This site asks a binder to cover a surface made largely of β-strands, where exposed backbone and nonpolar side chains lie among both acidic and basic groups. Any polar group buried on contact needs a new partner to replace the water it loses. The target is a clan AA aspartic protease from the PVC group, possibly a single domain of it, and the binder is an antibody Fv.

Target sequence: MIWGVVNARREAVVTLHLRGPDGAEISVDAVVDSGFSGSLTLPAATVTTLGLTRQSGGSAIFADGSSHSFDIFAAEVEWDGNWRTILVSAVGTETLMGMGLLVGHELRIEVVPGGEVEINPLP

Starting Fv: VH: EVKLVESGGGLVKPGGSLKLSCAASGFLFEFNHMSWVRQTPEKRLEWVVSIRPSGDEDYLDSVKGRFTVSRDNARNILYLQMTSLRSEDTAMYFCARILPIGSSSYGAMDVWGAGTSVTVSS VL: DVLMTQTPLSLPVSLGDQASISCRSSQTLQRRKGRNFLDWFLQKPGQSPKLLIYKASERFSGVPDRFSGSGSGTDFTLKISRVEAEDLGVYYCFQNGGLQGTFGGGTKLEIK

Structure prediction before any mutation:
């Protein structure tokens, strides 16, 4: 199970432990975004730091109606004590955690500053 | 080797200002949650402030509005800008790294610097 | 505000004794699923604090197994099964489960 916290701006934040193909490891603060269907977004600088391998391209229509192209990378995330391969979208300046990463899990949020964020496996 | 070195402490009058620095090395500073902790002359420890890689800042209530944390990720330096200093701010100030425990927002202060001394006295 | 109370303030021991240090919080530190976000630190004379125990009971890397943490909710204990000279100093508990952290007042472990 994964634990997070609600920050002072009332965002549900989870610290994720990531690993690249050459063994580089970092932790990132990811905002949970249930409106994002992918697994994870990362800024391009973070993708470079991890040495991630490009897998494909993609595009998205953003909230302002604009369309943007971006690259898709593969990374590993530590998830319940195991390394799990996920697809990462190199888009924007924020780290967002989407529904794709949450598949098979219950998300529980106590929406107050300092409240708990829990990601629990479904039975 | 993970290393934190504080500097910028000194003697200052009440109402004055001081900026502390913490030089970090041996880890990817930009991706780490960092904190300032102080130790009063009575040897009490007080957590003062933390800053996450995201830029989220959390302050001890008694310093909020007077102290400002910041980080320079290009130079690997953590700062603490202190203003409106009071005698109760007299302490040894430590810089600490908060190591995340797996994929979790919880972390523990695993590496501390040696501290820099701040004295607020008339 | 979460207040942390440590007892005793001073704990005189002989080398080889068992030592027990108590930390009590004004509010439960227990989260859902039995989590307790309480850490223990040792500060030796002239040094900065060093992490011993995190999450109430987990020993940090390199910490001898004679140190053990236990407790939940509001009551936490650090035990040292056989005190050695290198264990002398001031012990602090610290809660950090929310956005702000709080230290206990400290317990000095010293020779009788």
């Amino acid at each position: 199970m994964i634990w997070g916290v609600v920050n002072a701006r009332r965002e549900a934040v989870v610290t994720l432990h990531l690993r690249g193909p050459d063994g580089a490891e970092i932790s990132v603060d990811a905002v949970v975004d249930s409106g994002f269907s992918g697994s994870l977004t990362l800024p391009a600088a973070t993708v470079t730091t991890l040495g991630l391998t490009r897998q494909s391209g993609g595009s998205a229509i953003f909230a302002d109606g604009s369309s943007h192209s971006f690259d898709i990378f593969a990374a590993e995330v530590e998830w319940d004590g195991n390394w799990r391969t996920i697809l990462v979208s190199a888009v924007g300046t924020e780290t967002l955690m989407g529904m794709g990463l949450l598949v098979g899990h219950e998300l529980r949020i106590e929406v107050v500053p300092g409240g708990e964020v829990e990601i629990n496996p479904l039975p | 080797e993970v290393k934190l070195v504080e500097s910028g402490g000194g003697l200052v009058k009440p109402g004055g200002s001081l900026k502390l620095s913490c030089a970090a090395s041996g880890f990817l500073f930009e991706f780490n949650h960092m904190s300032w902790v102080r130790q009063t002359p009575e040897k009490r420890l007080e957590w003062v402030v933390s800053i996450r890689p995201s830029g989220d800042e959390d302050y001890l209530d008694s310093v909020k509005g007077r102290f400002t944390v910041s980080r320079d990720n290009a130079r690997n330096i953590l700062y603490l800008q202190m203003t409106s200093l009071r005698s109760e701010d007299t302490a040894m100030y430590f810089c600490a790294r908060i190591l995340p425990i797996g994929s979790s927002s919880y972390g523990a202060m695993d590496v501390w610097g040696a501290g820099t001394s701040v004295t607020v006295s008339s | 505000d979460v207040l942390m109370t440590q007892t005793p303030l001073s704990l005189p021991v002989s080398l080889g004794d068992q030592a027990s240090i108590s930390c009590r919080s004004s509010q439960t530190l227990q989260r859902r699923k039995g989590r307790n976000f309480l850490d223990w630190f040792l500060q030796k004379p002239g040094q900065s604090p060093k992490l011993l125990i995190y999450k109430a009971s987990e020993r940090f890397s390199g910490v001898p197994d004679r140190f053990s943490g236990s407790g939940s909710g509001t009551d936490f204990t650090l035990k040292i099964s056989r005190v050695e000279a290198e264990d002398l100093g001031v012990y602090y508990c610290f809660q950090n489960g929310g956005l702000q952290g709080t230290f206990g007042g400290g317990t000095k472990l010293e020779i009788k």

All structures and changes in binding described here come from computation, not experiment. Residues are numbered sequentially along each chain, not by an antibody scheme. Each candidate is built on the running best and compared with it.

## Candidate 1

Heavy S54E, heavy S104R and light L99I together are predicted to be strongly deleterious. Originally, heavy S54 (CDR-H2) grazes target D29, heavy S104 (CDR-H3) pairs its backbone with target T15, and light L99 (CDR-L3) rests against target N7, P113 and G114. The variant cannot be placed reliably. Glutamate beside D29 could cause repulsion, but no single replacement can be blamed.

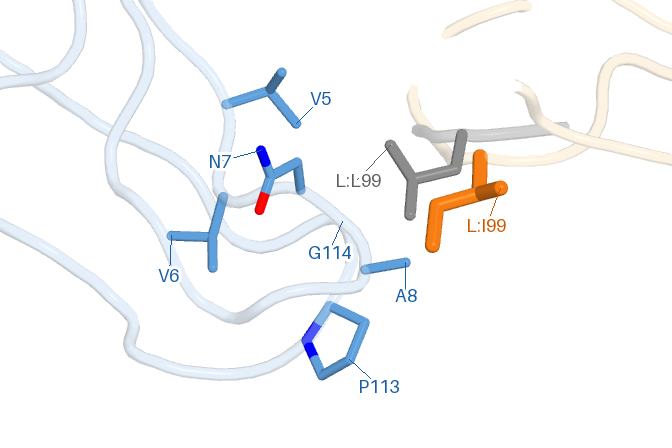
Light L99I, laid onto the earlier pose near target N7, P113 and G114, with the old side chain gray, the new one orange and target residues blue. Throughout, dashed lines are the polar contacts of just the one model drawn; a bond that most other predictions lack is treated as absent in the text.

## Candidate 2

Heavy D56Y, in CDR-H2, is predicted to be damaging. The aspartate hydrogen-bonds to target N7 and forms a salt bridge with target R9, despite the like charge of target E11 nearby. Tyrosine yields no dependable pose, plausibly because it gives up the charge pair while adding bulk.

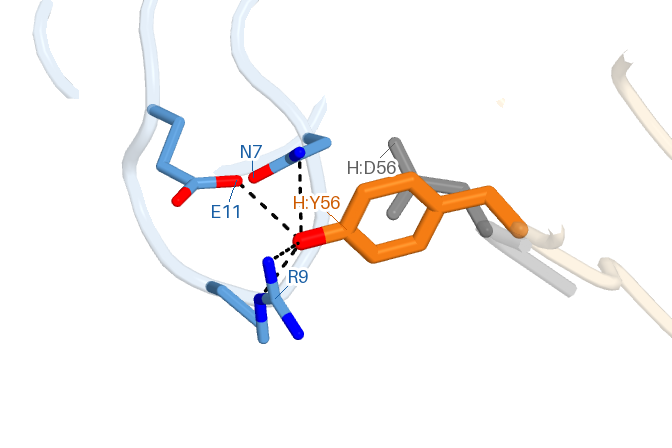
Heavy D56Y with target N7, R9 and E11.

## Candidate 3

For light R35F, in CDR-L1, the prediction is beneficial. The arginine lies against target W3 and pairs with target E116, whereas phenylalanine touches target M1. Elsewhere, heavy S54 gains hydrogen bonds to target D29, while heavy F31 loses contact with target T46. The benefit may reflect this resettling more than the ring itself. This becomes the running best.

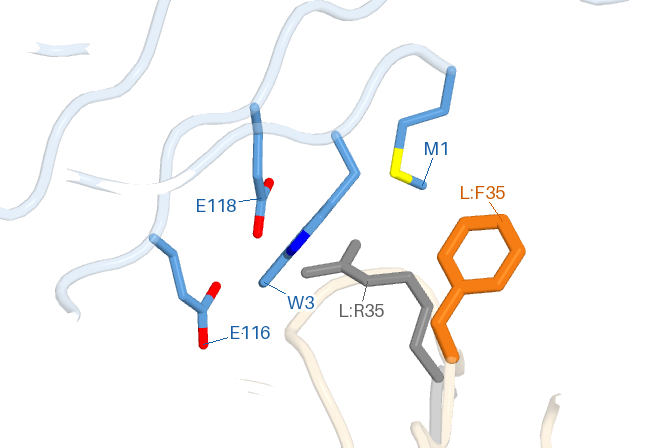
Light R35F with target M1, W3 and E116.

## Candidate 4

Heavy L99T is predicted to be severely damaging. This CDR-H3 leucine makes no persistent contact with the target, yet the threonine variant has no trustworthy pose. Contacts do not explain this; the leucine may support the loop's shape.

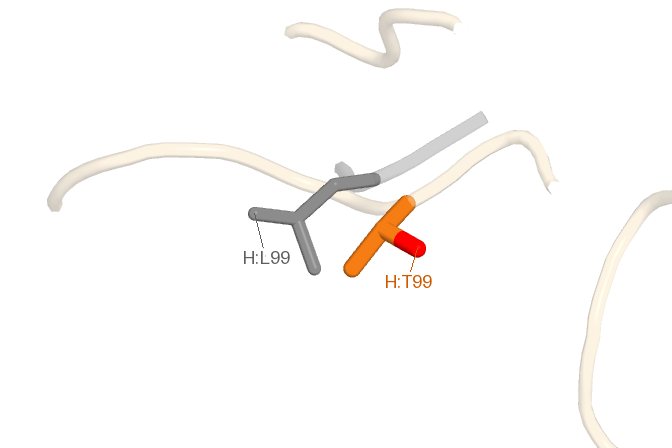
Heavy L99T, with no target residue near enough to draw.

## Candidate 5

A strongly deleterious effect is predicted for heavy S105G. This CDR-H3 serine pairs its backbone with target W3, touches target G4 and hydrogen-bonds to the backbone of target V13 and T15. With glycine, the binding mode becomes uncertain. Losing the hydroxyl and loosening the loop may be costly in this particular background.

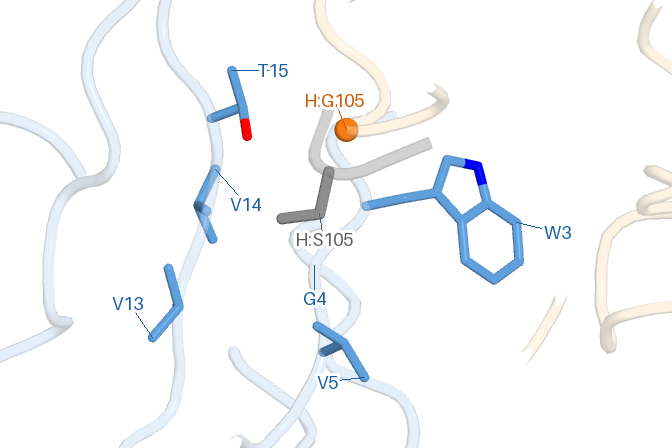
Heavy S105G with target W3, G4, V13 and T15.

## Candidate 6

Light F37Y, in CDR-L1, is predicted to be highly damaging. The phenylalanine sits against target W3, and tyrosine leaves no credible pose. The added hydroxyl may lack room or a hydrogen-bonding partner.

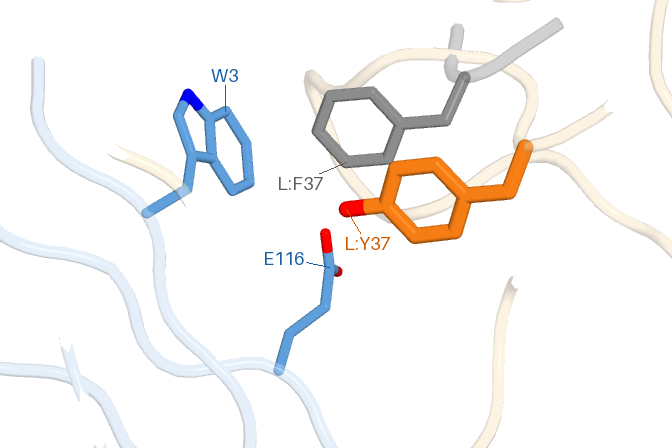
Light F37Y with target W3 and E116.

## Candidate 7

Heavy H33A, in CDR-H1, is predicted to be strongly deleterious. Neither side chain engages the target consistently, but heavy S103 loses its contact with target L16. That small difference hardly explains the outcome, so the histidine may help organize neighboring loops.

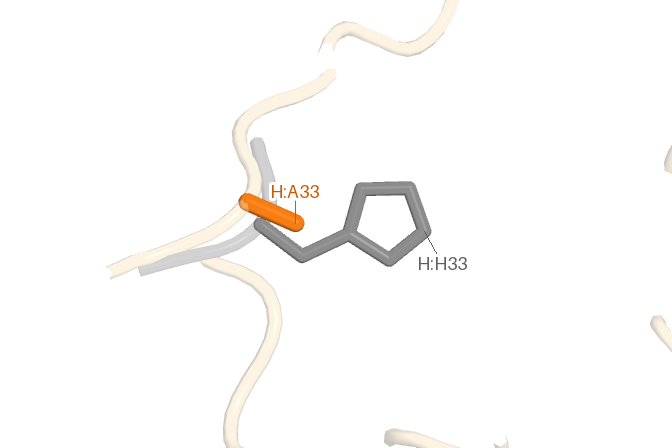
Heavy H33A, with no target residue within drawing range.

## Candidate 8

Combining heavy P53I with light K33D is predicted to be advantageous. In CDR-H2, the proline only brushes target D29, while isoleucine lies along target S27, V28 and D29. In CDR-L1, the lysine touches target M1 and N120, and aspartate retains only M1. Heavy H33 also gains a hydrogen bond to target T15, and heavy P100 comes to rest on that residue.

A branched nonpolar side chain covering more of the strand is a plausible source of the gain, though neither replacement is tested alone. Both are carried forward.

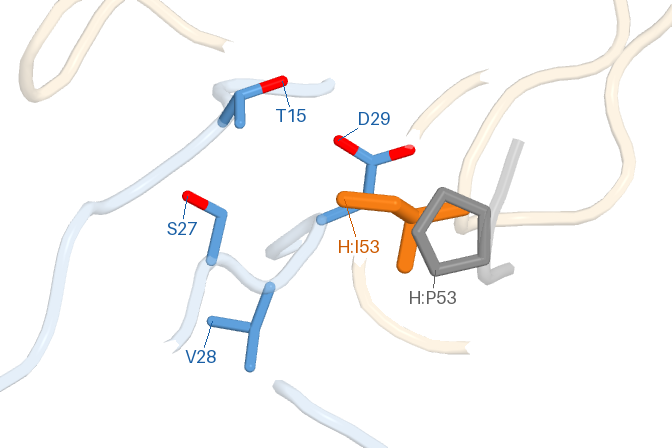
Heavy P53I with target S27, V28 and D29.

## Candidate 9

The prediction for heavy D56N is deleterious. Asparagine keeps the aspartate's approximate shape, but loses the salt bridge to target R9 and the hydrogen bond to target N7, which it now merely skims. Taken with the tyrosine result, this suggests that the negative charge matters.

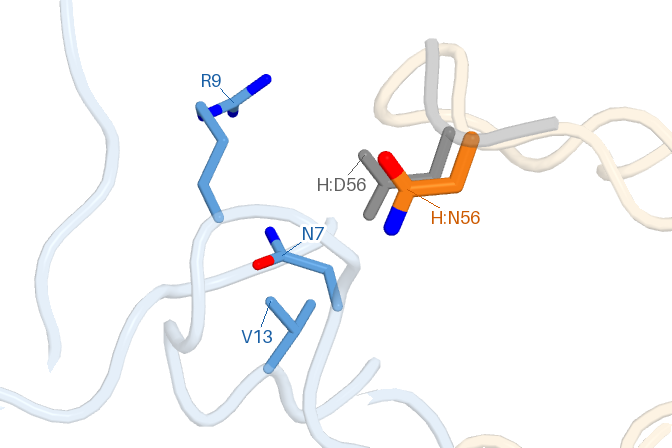
Heavy D56N with target N7, R9 and V13.

## Candidate 10

Light R32D is predicted to be severely damaging. This CDR-L1 arginine forms a salt bridge with target E118 while lying close to target R108. Aspartate might seem to suit R108, but no reliable complex emerges. A shorter, acidic side chain probably trades the E118 pairing for repulsion.

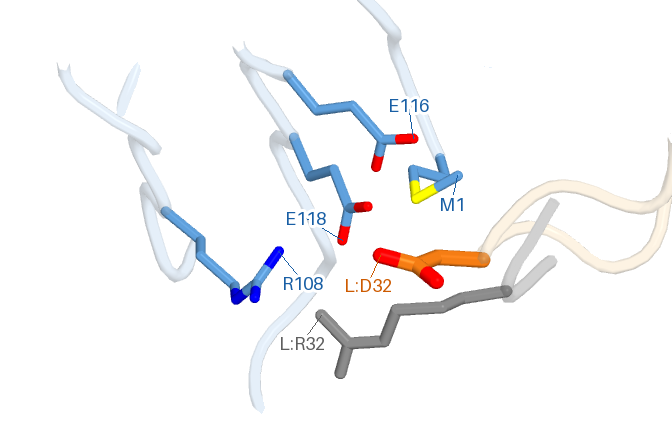
Light R32D, laid onto the earlier pose near target R108, E116 and E118.

## Candidate 11

Heavy S105G, light F35I and light G97R are jointly predicted to be beneficial. Light G97, in CDR-L3, scarcely reaches target W3, whereas arginine forms a salt bridge with target E116, the former partner of light R35. Neither phenylalanine nor isoleucine at light 35 holds a steady contact here. Heavy S105 pairs with the W3 backbone, but glycine only grazes that residue. Heavy S103 gains contact with target I2 and leaves target L16 and H17, while heavy I53 adds a backbone hydrogen bond to target D29.

The new charge pair may drive the gain, but it is not isolated. S105G, damaging alone in an earlier background, is tolerated in this combination. All three replacements enter the running best.

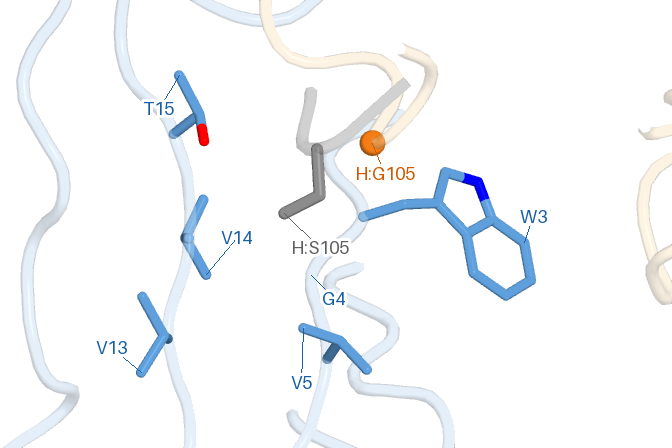
Heavy S105G with target W3, G4, V13 and T15.

## Candidate 12

Heavy H33A with heavy P100I is predicted to be damaging. Alanine removes the histidine's faint contacts with target T15 and D29. In CDR-H3, the proline touches T15, and isoleucine extends to target H17 as well. However, heavy R52 loses its hydrogen bond to T15 and its salt bridge with D29, and heavy S54 loses a hydrogen bond to D29. These polar losses may outweigh the added packing.

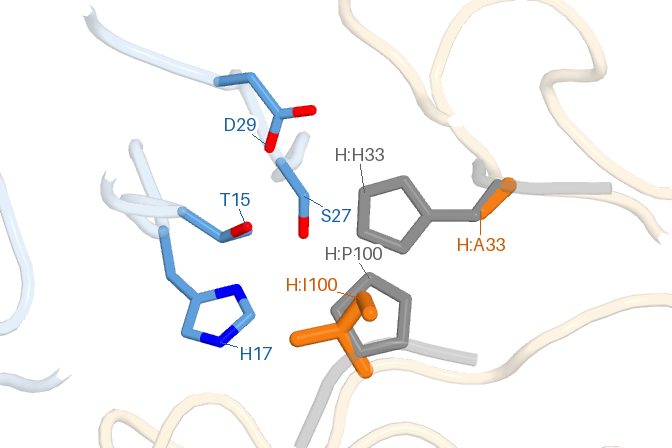
Heavy P100I and H33A with target T15, H17, S27 and D29.

## Candidate 13

A large deleterious change is predicted for heavy F31M, heavy P100V and light L99P together. In CDR-H1, heavy F31 spans target I26, T46 and T49, while methionine reaches only I26. Proline at light 99 keeps target G114 but loses P113. Valine at heavy 100 retains target T15 and adds packing and a backbone hydrogen bond with target H17, yet heavy S103 loses hydrogen bonds to the backbone of T15 and target E78. Thinner packing at two sites and a shifted CDR-H3 could all contribute.

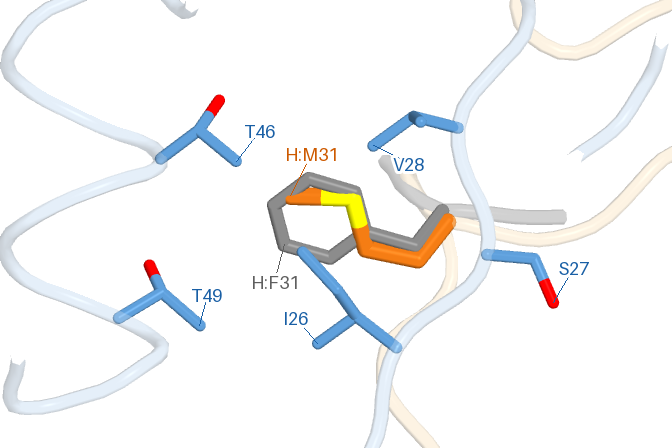
Heavy F31M with target I26, T46 and T49.

## Candidate 14

Heavy P100I alone is predicted to be deleterious. Isoleucine keeps the contact with target T15 and adds packing and a backbone hydrogen bond with target H17. Meanwhile, heavy F31 loses target T46, and heavy S103 leaves target I2 and gains contacts with target E78 and G81. Proline's rigidity may be worth more than the extra contacts. The heavy R52 bonds survive here, which implicates H33A in their loss in candidate 12.

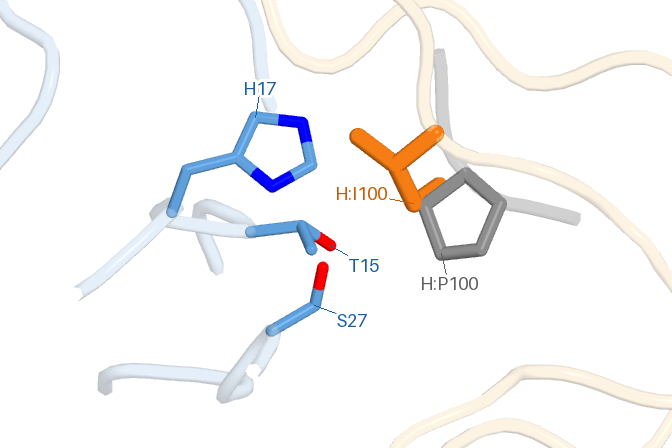
Heavy P100I with target T15, H17 and S27.

## The overall best and the target's preferences

Candidate 11 is the overall best, with a confidently modelled interface and a large predicted advantage over the start. It carries heavy P53I and S105G, and light K33D, R35I (by way of phenylalanine) and G97R.

Final Fv: VH: EVKLVESGGGLVKPGGSLKLSCAASGFLFEFNHMSWVRQTPEKRLEWVVSIRISGDEDYLDSVKGRFTVSRDNARNILYLQMTSLRSEDTAMYFCARILPIGSSGYGAMDVWGAGTSVTVSS VL: DVLMTQTPLSLPVSLGDQASISCRSSQTLQRRDGINFLDWFLQKPGQSPKLLIYKASERFSGVPDRFSGSGSGTDFTLKISRVEAEDLGVYYCFQNRGLQGTFGGGTKLEIK

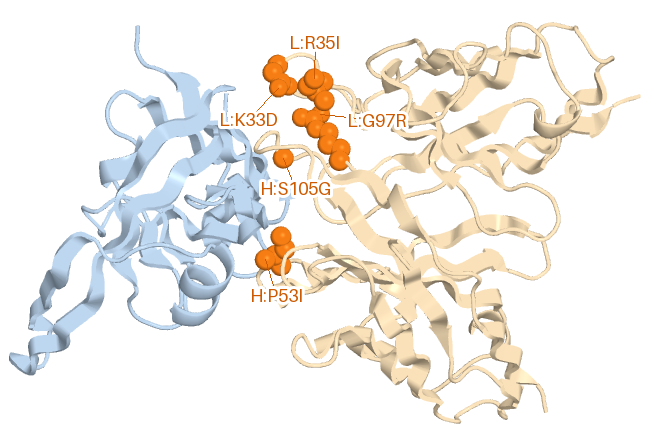
The final complex, with the target pale blue, the binder pale orange and side chains that differ from the start as orange spheres.

The predictions favor matched charges: an acid at heavy 56 for target R9, and arginines at heavy 52, light 32 and light 97 for target D29, E118 and E116, respectively. They favor nonpolar coverage by heavy F31 over target I26, T46 and T49, heavy I53 along target S27 to D29, and light L99 against target P113 and G114, although these positions are varied only in combinations. Small polar residues complete the modelled interface, with heavy S54 bonding to target D29, heavy S103 to the backbone of target W3, T15 and E78, and light D33 to target W3.

The predictions disfavor neutralizing heavy D56, reversing the charge of light R32, adding a hydroxyl to light F37, and exchanging heavy P100 for a branched residue to gain contacts. Glycine at heavy 105 depends on its context. Heavy H33 and L99 are best kept, since they appear to support the binding loops despite making little contact with the target.